# Mutations in an antibody Fv against the molybdopterin synthase sulfur carrier subunit

The target was the molybdopterin synthase sulfur carrier subunit: MTVRVLAFARLRELLGFGERRVGIAEPATIDGLWDLLAAASPQLAPLRASTRFARNGELVPSATALRDGDEIALMPPVGGG

The starting Fv, numbered sequentially along each chain, was: VH: QVQLQESGPGLVKPSETLSLTCTVSGFSGTFIVIHWVRQAPGKGLEWLGVIDTFENRHYNTPFTSRLTISVDTSKNQFSLKLSSVTAADTAVYYCARLWPALGDHWGQGTLVTVSS VL: EIVLTQSPDFQSVTPKEKVTITCRASQSVYDNLHWYQQKPDQSPKLLIKHASTLASGIPSRFSGSGSGTDFTLTINSLEAEDAATYYCQQSYNDPYTFGQGTKLEIK

Predicted structure:
Amino acid sequence: MTVRVLAFARLRELLGFGERRVGIAEPATIDGLWDLLAAASPQLAPLRASTRFARNGELVPSATALRDGDEIALMPPVGGG
Amino acid sequence: QVQLQESGPGLVKPSETLSLTCTVSGFSGTFIVIHWVRQAPGKGLEWLGVIDTFENRHYNTPFTSRLTISVDTSKNQFSLKLSSVTAADTAVYYCARLWPALGDHWGQGTLVTVSS
Amino acid sequence: EIVLTQSPDFQSVTPKEKVTITCRASQSVYDNLHWYQQKPDQSPKLLIKHASTLASGIPSRFSGSGSGTDFTLTINSLEAEDAATYYCQQSYNDPYTFGQGTKLEIK
Repeated sequence: MTVRVLAFARLRELLGFGERRVGIAEPATIDGLWDLLAAASPQLAPLRASTRFARNGELVPSATALRDGDEIALMPPVGGG
Repeated sequence: QVQLQESGPGLVKPSETLSLTCTVSGFSGTFIVIHWVRQAPGKGLEWLGVIDTFENRHYNTPFTSRLTISVDTSKNQFSLKLSSVTAADTAVYYCARLWPALGDHWGQGTLVTVSS
Repeated sequence: EIVLTQSPDFQSVTPKEKVTITCRASQSVYDNLHWYQQKPDQSPKLLIKHASTLASGIPSRFSGSGSGTDFTLTINSLEAEDAATYYCQQSYNDPYTFGQGTKLEIK
């Protein structure tokens, strides 16, 4: 499946993009997506616990299942400019 | 449906601070991202910065020393302050939700003129 | 910073003709390129998102194509109401940037 990742604040710098389509094997959760991104960008790992997630504009837990075509926002905490 | 409205003084003196508010209504979600964009008369669009409900911010590089974007989540109000303004800061200022999956929403824009 | 260069800067066109506007990015933005229409004294309005997806409520005479660095907006049968300035915008990375604009006028 393919999802669109929207990265905010510091996560944009660490990922090297603000918005991008990402392929991930089914079945997957937001946790699985994070692990995929962190494998490519290891500096993400320390930020996992403080990062919030939105699916198609709505805040969701990281265990939330992904669907093909989802837009997933990755939002670090306040002050992570 | 989401609606955005900019408000603030139309005239600001050089060296002072430009201050604008964007009020968001019709929003039923728990998370929103608001962008600020300006357009000088007869010129193109310039992205200033972005803020979300959790106060995550990013500013366009030329503005990092002068620009402050903030949010009051209890009122669904987003604010922009630009300090030390000059005539080059004369523009129509827009707030916008630029999130493709949810469609774009733009305020009507407010003209701010910097003049003595 | 990702620079978006549009062509042409200005075009005077006859109704019912096909219009093509191009946008070239200084580096790949993949499909994260959007097209806006702005009429005089109005806010920008989204026409095309992610290179080729028509935004809600936009007439089918508008279409977009391209990926990477080269993108095209096409108006297949120009209507008088399409007289406006058109901007491309990239959301691939910060800062978000716009092209310089393409003004279309009716002959």

All structures and mutational effects described here came from computation, and none was measured experimentally.

## Heavy F54I and light D94E

Predicted affinity decreased with heavy F54I and light D94E. Heavy F54 had rested against target R52 and L59, and light D94 had formed a salt bridge with target R12. The candidate could not be placed reliably on the target, so its contacts offered no explanation, and the starting design remained the baseline.

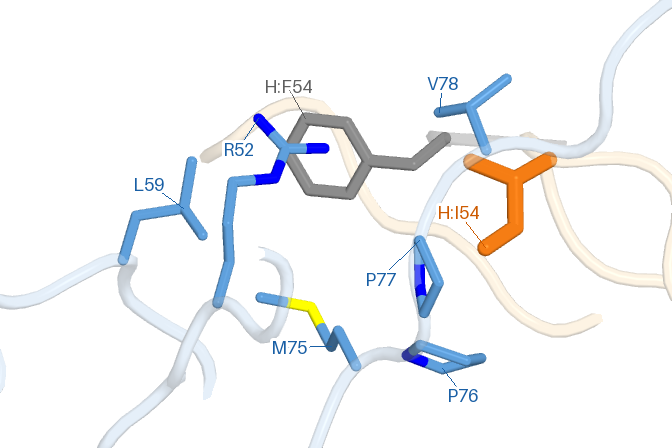
Heavy F54I near target R52, L59 and M75, with the old side chain gray, the new one orange and target residues blue. These views use one predicted model apiece and draw its polar contacts as dashes; the discussion ignores those that don't recur across predictions.

## Heavy P100F and light D94E

Pairing heavy P100F with light D94E had a positive predicted effect. The longer light E94 kept the salt bridge to target R12, and light N93 gained a hydrogen bond to that arginine. Heavy F100, like the proline, only grazed the target. Neither mutation could be credited alone, and both entered the baseline.

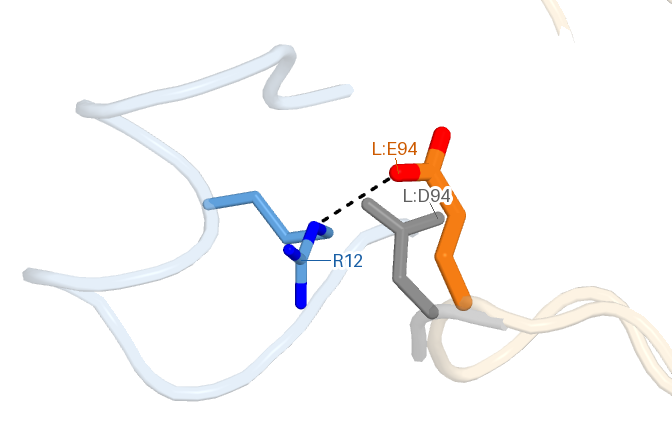
Light D94E beside target R12.

## Heavy F31Y and light D31Q

Computed binding went down sharply with heavy F31Y and light D31Q, and no dependable complex emerged. Heavy F31 had lain against target M75, while light D31 had paired with target R4 and R21. Removing a negative charge beside these arginines was a plausible cause.

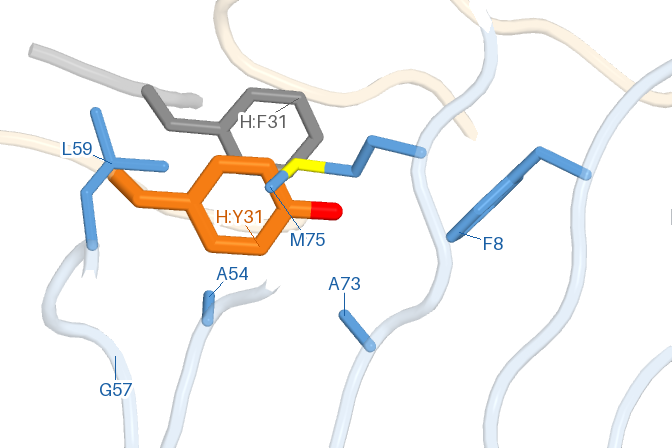
Heavy F31Y among target F8, A54, L59 and M75.

## Heavy N56T and light S91T

The candidate carrying heavy N56T and light S91T was expected to be a weaker binder. Heavy T56 still met target A9 but no longer P76, and heavy F54 exchanged target M75 for L59. Light T91 preserved the hydrogen bond to target E19. These small shifts did not clearly explain the decline.

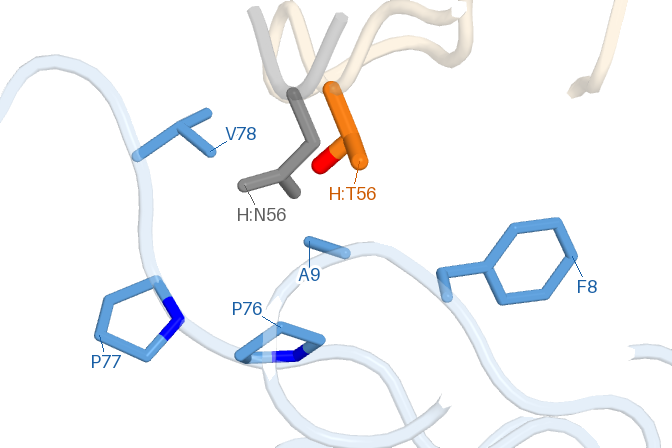
Heavy N56T near target A9 and P76.

## Light Y30D/Y92F

With light Y30D/Y92F, predicted affinity increased. Light Y30 had merely leaned on target R20, whereas the aspartate formed a salt bridge with it. Light F92 retained the contact with target F17 and the backbone hydrogen bonds to G18 and E19, and also reached R20. Better charge pairing and packing around this arginine may both have helped, and the mutations were carried forward.

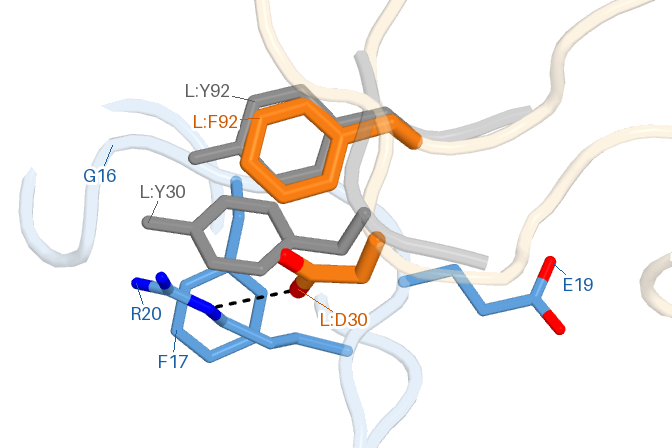
Light Y92F and Y30D with target F17, E19 and R20.

## Heavy F54L/N56I and light F92Y

Predicted binding was much weaker after heavy F54L/N56I and light F92Y. Heavy L54 met target P76 in place of R52 and V78, while heavy I56 stayed on target A9. Light Y92 bonded to target R20 but lost the backbone pairing with G18 and E19, and light D30 switched from target R20 to R21. Such widespread changes suggested that the whole Fv had shifted.

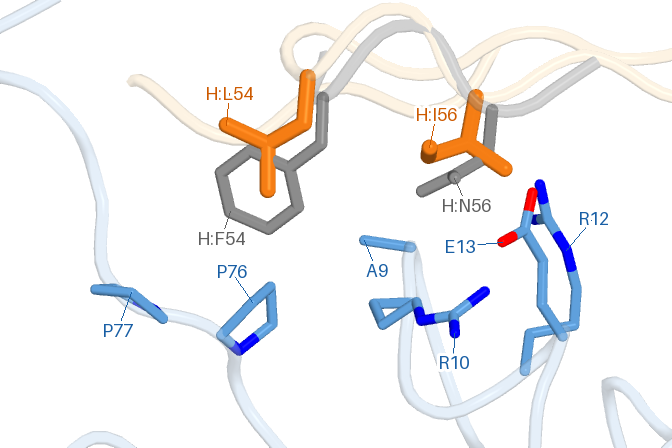
Heavy F54L/N56I near target A9, R12 and P76, with the old binder superimposed on the new pose.

## Heavy G29H/T30S/A101V

Computed binding went up with heavy G29H/T30S/A101V, which became the baseline. Where heavy T30 had only brushed target L59, the serine packed against it and hydrogen-bonded to the backbone of target G57 and L59. Heavy F31 gained a backbone bond to target G57 and contacts with A54 and A73. Heavy V101 added packing on target N56 and a backbone bond to E71, while heavy H29 stayed peripheral. The unbranched serine may have let its loop settle closer, although it was not tested alone.

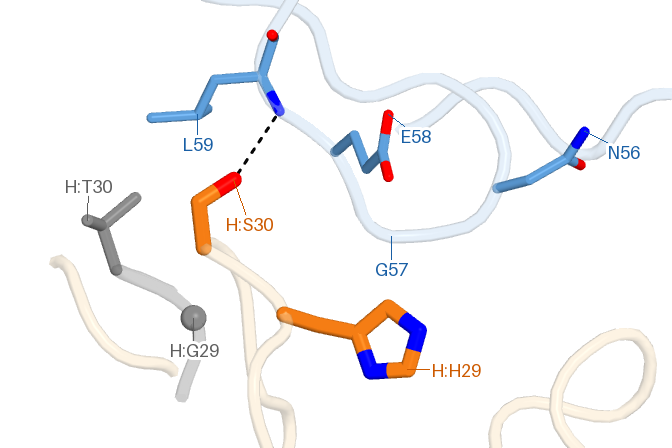
Heavy G29H/T30S alongside target N56, G57, E58 and L59.

## Heavy F100N and light H50W

The predicted effect of heavy F100N with light H50W was strongly negative, and the binding geometry was uncertain. Heavy F100 had made little contact, but light H50 had hydrogen-bonded to target R4 and E19. Tryptophan is bulkier and lacks histidine's acceptor nitrogen, so it probably could not serve both partners.

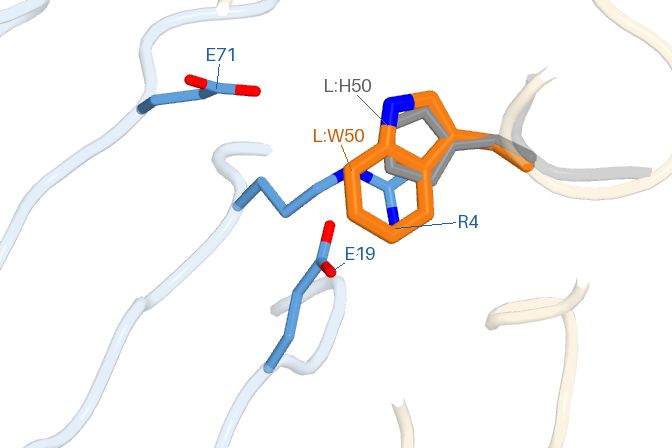
Light H50W near target R4, E19 and E71, with the variant superimposed on the earlier pose.

## Heavy S30E/W99M and light S91D

Heavy S30E/W99M with light S91D greatly decreased predicted affinity and gave no trustworthy structure. In the baseline, heavy S30 held the target backbone at G57 and L59, and heavy W99 covered target L6, N56, G57 and A73 while bonding to E71. Light S91 had bonded to target E19, which an aspartate would be likely to repel. Any of these mutations could have been responsible.

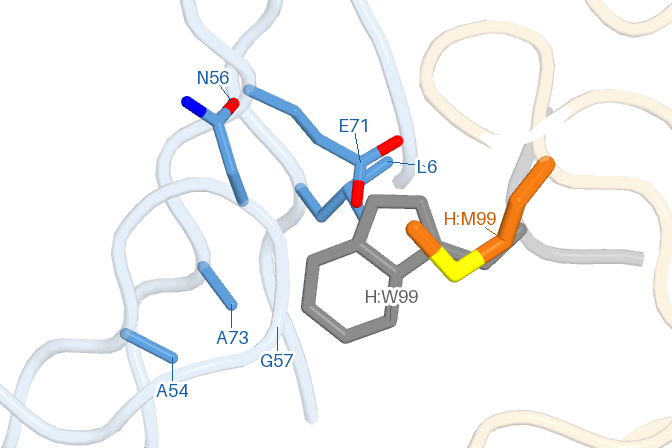
Heavy W99M among target L6, N56, E71 and A73.

## Heavy S30K/V101R and light N93S

A much weaker binder was expected from heavy S30K/V101R with light N93S. Heavy R101 added hydrogen bonds to target N56 and the G69 backbone, but heavy K30 made no lasting contact, and heavy F31 lost its bond to target G57. The shorter light S93 gave up bonds to target R12, G16 and G18. These losses apparently outweighed anything the arginine offered.

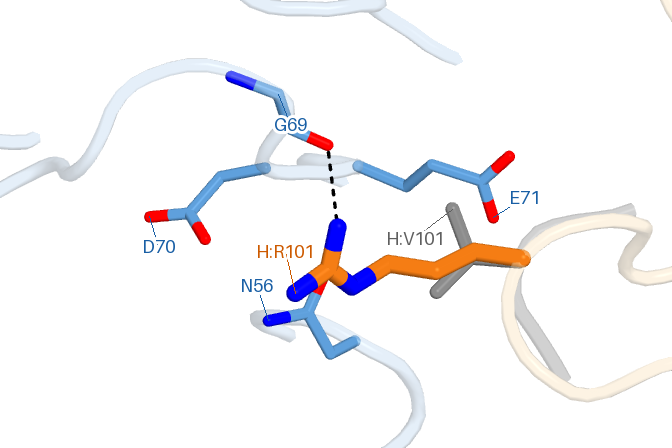
Heavy V101R near target N56, G69 and E71.

## Heavy F31S/E55G

Heavy F31S/E55G weakened predicted binding. Heavy S31 kept the backbone bond to target G57 and touched L59, but left the hydrophobic patch of target F8, A54, A73 and M75. Heavy G55 scarcely reached target V78, against which the glutamate had rested. Reduced packing at either site was a likely cause.

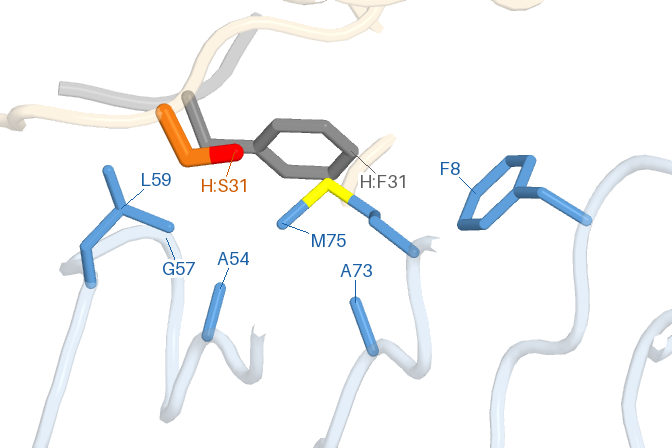
Heavy F31S with target F8, A54, G57, A73 and M75.

## Heavy F31Y/W99Y

Predicted affinity was essentially unchanged by heavy F31Y/W99Y, and the baseline was retained. Heavy Y31 kept most of the phenylalanine's contacts, though not target F8. Heavy Y99 still lay against target L6, N56 and E71, without the hydrogen bond to E71. Other aromatic rings thus seemed tolerable here, which also cast suspicion on light D31Q in the earlier candidate containing heavy F31Y.

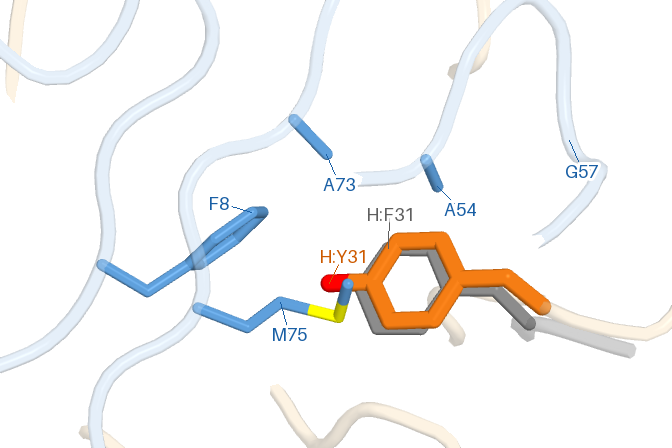
Heavy F31Y beside target F8, A54, G57, A73 and M75.

## Heavy F31M/F54Y and light D31E

For heavy F31M/F54Y with light D31E, computed binding went down markedly. Heavy M31 and Y54 preserved their predecessors' contacts, although heavy S30 stopped packing on target L59 and heavy N56 left target A9. Light E31 kept the salt bridge to target R4 but only packed against R21. The longer acid may have fitted poorly, but these modest changes did not fully explain so large a drop.

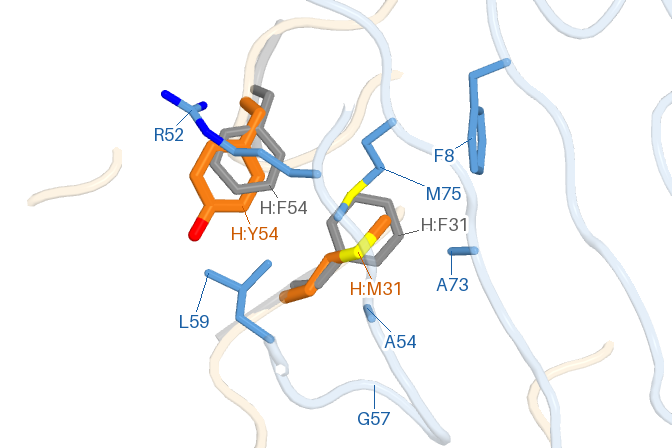
Heavy F31M/F54Y among target F8, R52, L59 and M75.

## Light F92Y/E94D

Restoring two starting residues through light F92Y/E94D had a large negative predicted effect. Light D94 still paired with target R12. Light Y92 again traded target F17 and the G18 and E19 backbone bonds for a bond to R20, and heavy S30 lost its hold on target L59. Tyrosine had made those backbone bonds in the starting design, so any penalty from its hydroxyl probably depended on the surrounding mutations.

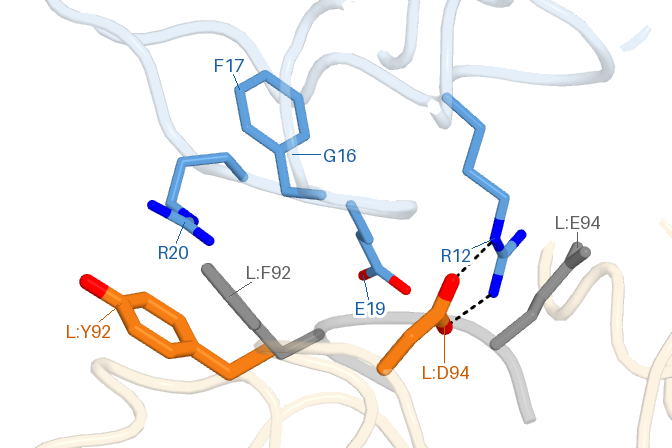
Light F92Y/E94D with target R12, F17, E19 and R20.

## Heavy S30Y/R57L

Predicted affinity decreased with heavy S30Y/R57L. Heavy Y30 still touched target L59, but neither it nor heavy F31 hydrogen-bonded to that loop, and heavy V101 lost its backbone bond to target E71. Heavy L57 only skimmed target G80 and G81. The bulky tyrosine may have held the backbones apart.

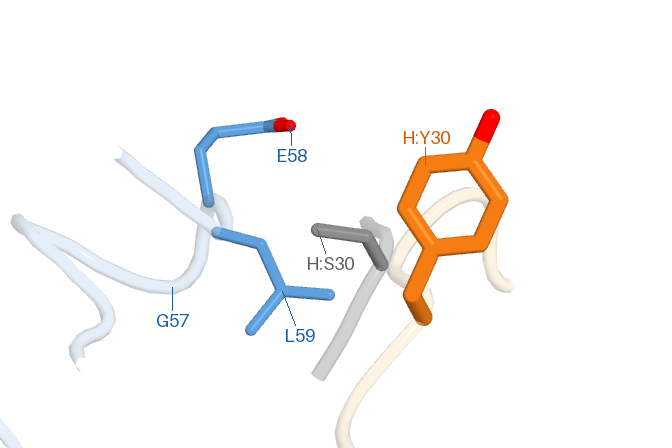
Heavy S30Y beside target G57, E58 and L59.

## Light N32W/S91T

Light N32W/S91T was expected to make a far weaker binder, and its placement on the target was unresolved. Light N32 had hydrogen-bonded to target R4 and the E19 backbone, and light S91 also to target E19. Because light T91 had preserved its bond earlier, crowding of this polar site by tryptophan was the likelier explanation.

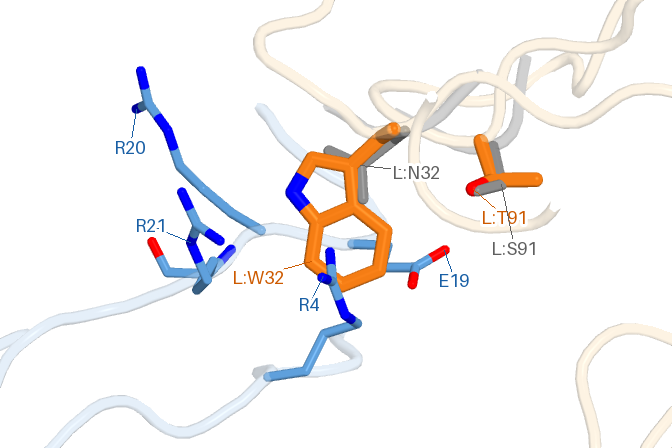
Light N32W/S91T near target R4 and E19, with the variant superimposed on the earlier pose.

## Light H34Y/E94Q

Predicted binding became much weaker with light H34Y/E94Q. Light Y34 gained a hydrogen bond to target E19, which the histidine had hardly reached, while light Q94 reduced the salt bridge with target R12 to a hydrogen bond. Heavy S30 and E55 also lost packing on target L59 and V78, respectively. Either the missing charge or the larger ring could have been costly.

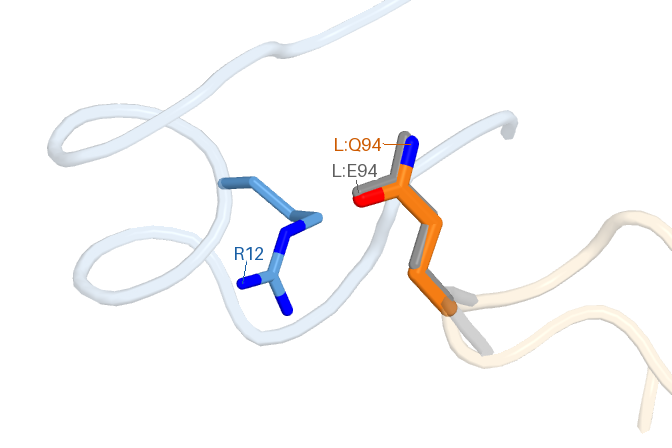
Light E94Q beside target R12.

## Heavy V101W and light D31K/F92Y

Computed binding went down steeply with heavy V101W and light D31K/F92Y, leaving no reliable model of the complex. Light K31 put a positive charge where aspartate had paired with target R4 and R21, so repulsion was likely. The contacts of heavy V101 with target N56 and E71, and of light F92 with target F17 through R20, may also have suffered.

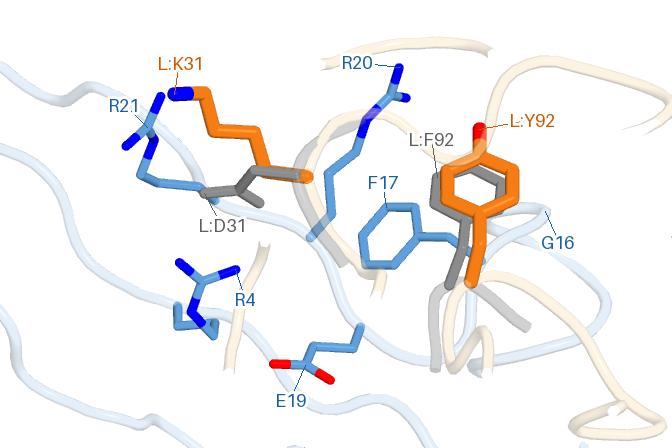
Light D31K/F92Y near target R4, F17, R20 and R21, with the variant superimposed on the earlier pose.

## Heavy G29H/T30S/P100F/A101V and light Y30D/Y92F/D94E

The best design overall combined heavy G29H/T30S/P100F/A101V with light Y30D/Y92F/D94E: VH: QVQLQESGPGLVKPSETLSLTCTVSGFSHSFIVIHWVRQAPGKGLEWLGVIDTFENRHYNTPFTSRLTISVDTSKNQFSLKLSSVTAADTAVYYCARLWFVLGDHWGQGTLVTVSS VL: EIVLTQSPDFQSVTPKEKVTITCRASQSVDDNLHWYQQKPDQSPKLLIKHASTLASGIPSRFSGSGSGTDFTLTINSLEAEDAATYYCQQSFNEPYTFGQGTKLEIK

Its predicted binding was far stronger than that of the starting Fv, and its interface was modelled with confidence.

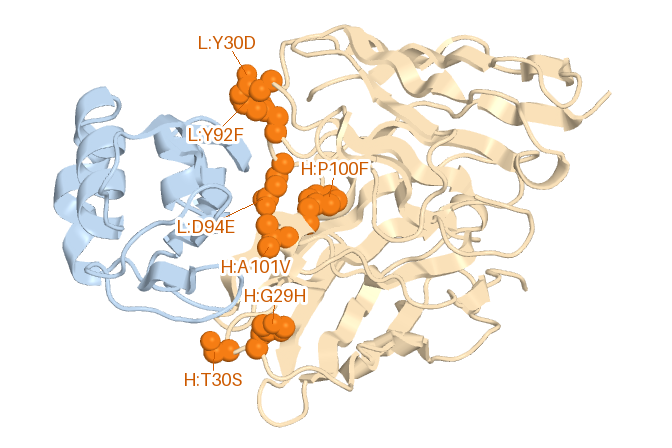
The final complex, with the target pale blue, the binder pale orange and side chains that differ from the start as orange spheres.

## What the target wanted from a binder

Because mutations came in groups, the preferences of single positions remained inferences. On the light chain, the predictions favored acids facing the target's arginines: light D30 for target R20, light D31 for target R4 and R21, and light E94 for target R12. They also favored compact polar residues at light N32, H50 and S91 around target R4 and E19, with light F92 and N93 bonding along the target backbone from G16 to E19.

On the heavy chain, the predictions favored a small serine at position 30 against the target's G57 to L59 loop, and aromatic rings at positions 31 and 99 over the hydrophobic surface around target L6, A73 and M75. Heavy F54 on target R52, L59 and M75, and heavy V101 on target N56 and E71, extended that packing. The predictions argued against long or bulky residues at heavy 30, a small one at heavy 31, tryptophan at light 32 or 50, replacing light D31, neutralizing light E94, and returning tyrosine to light 92 once light D30 was present.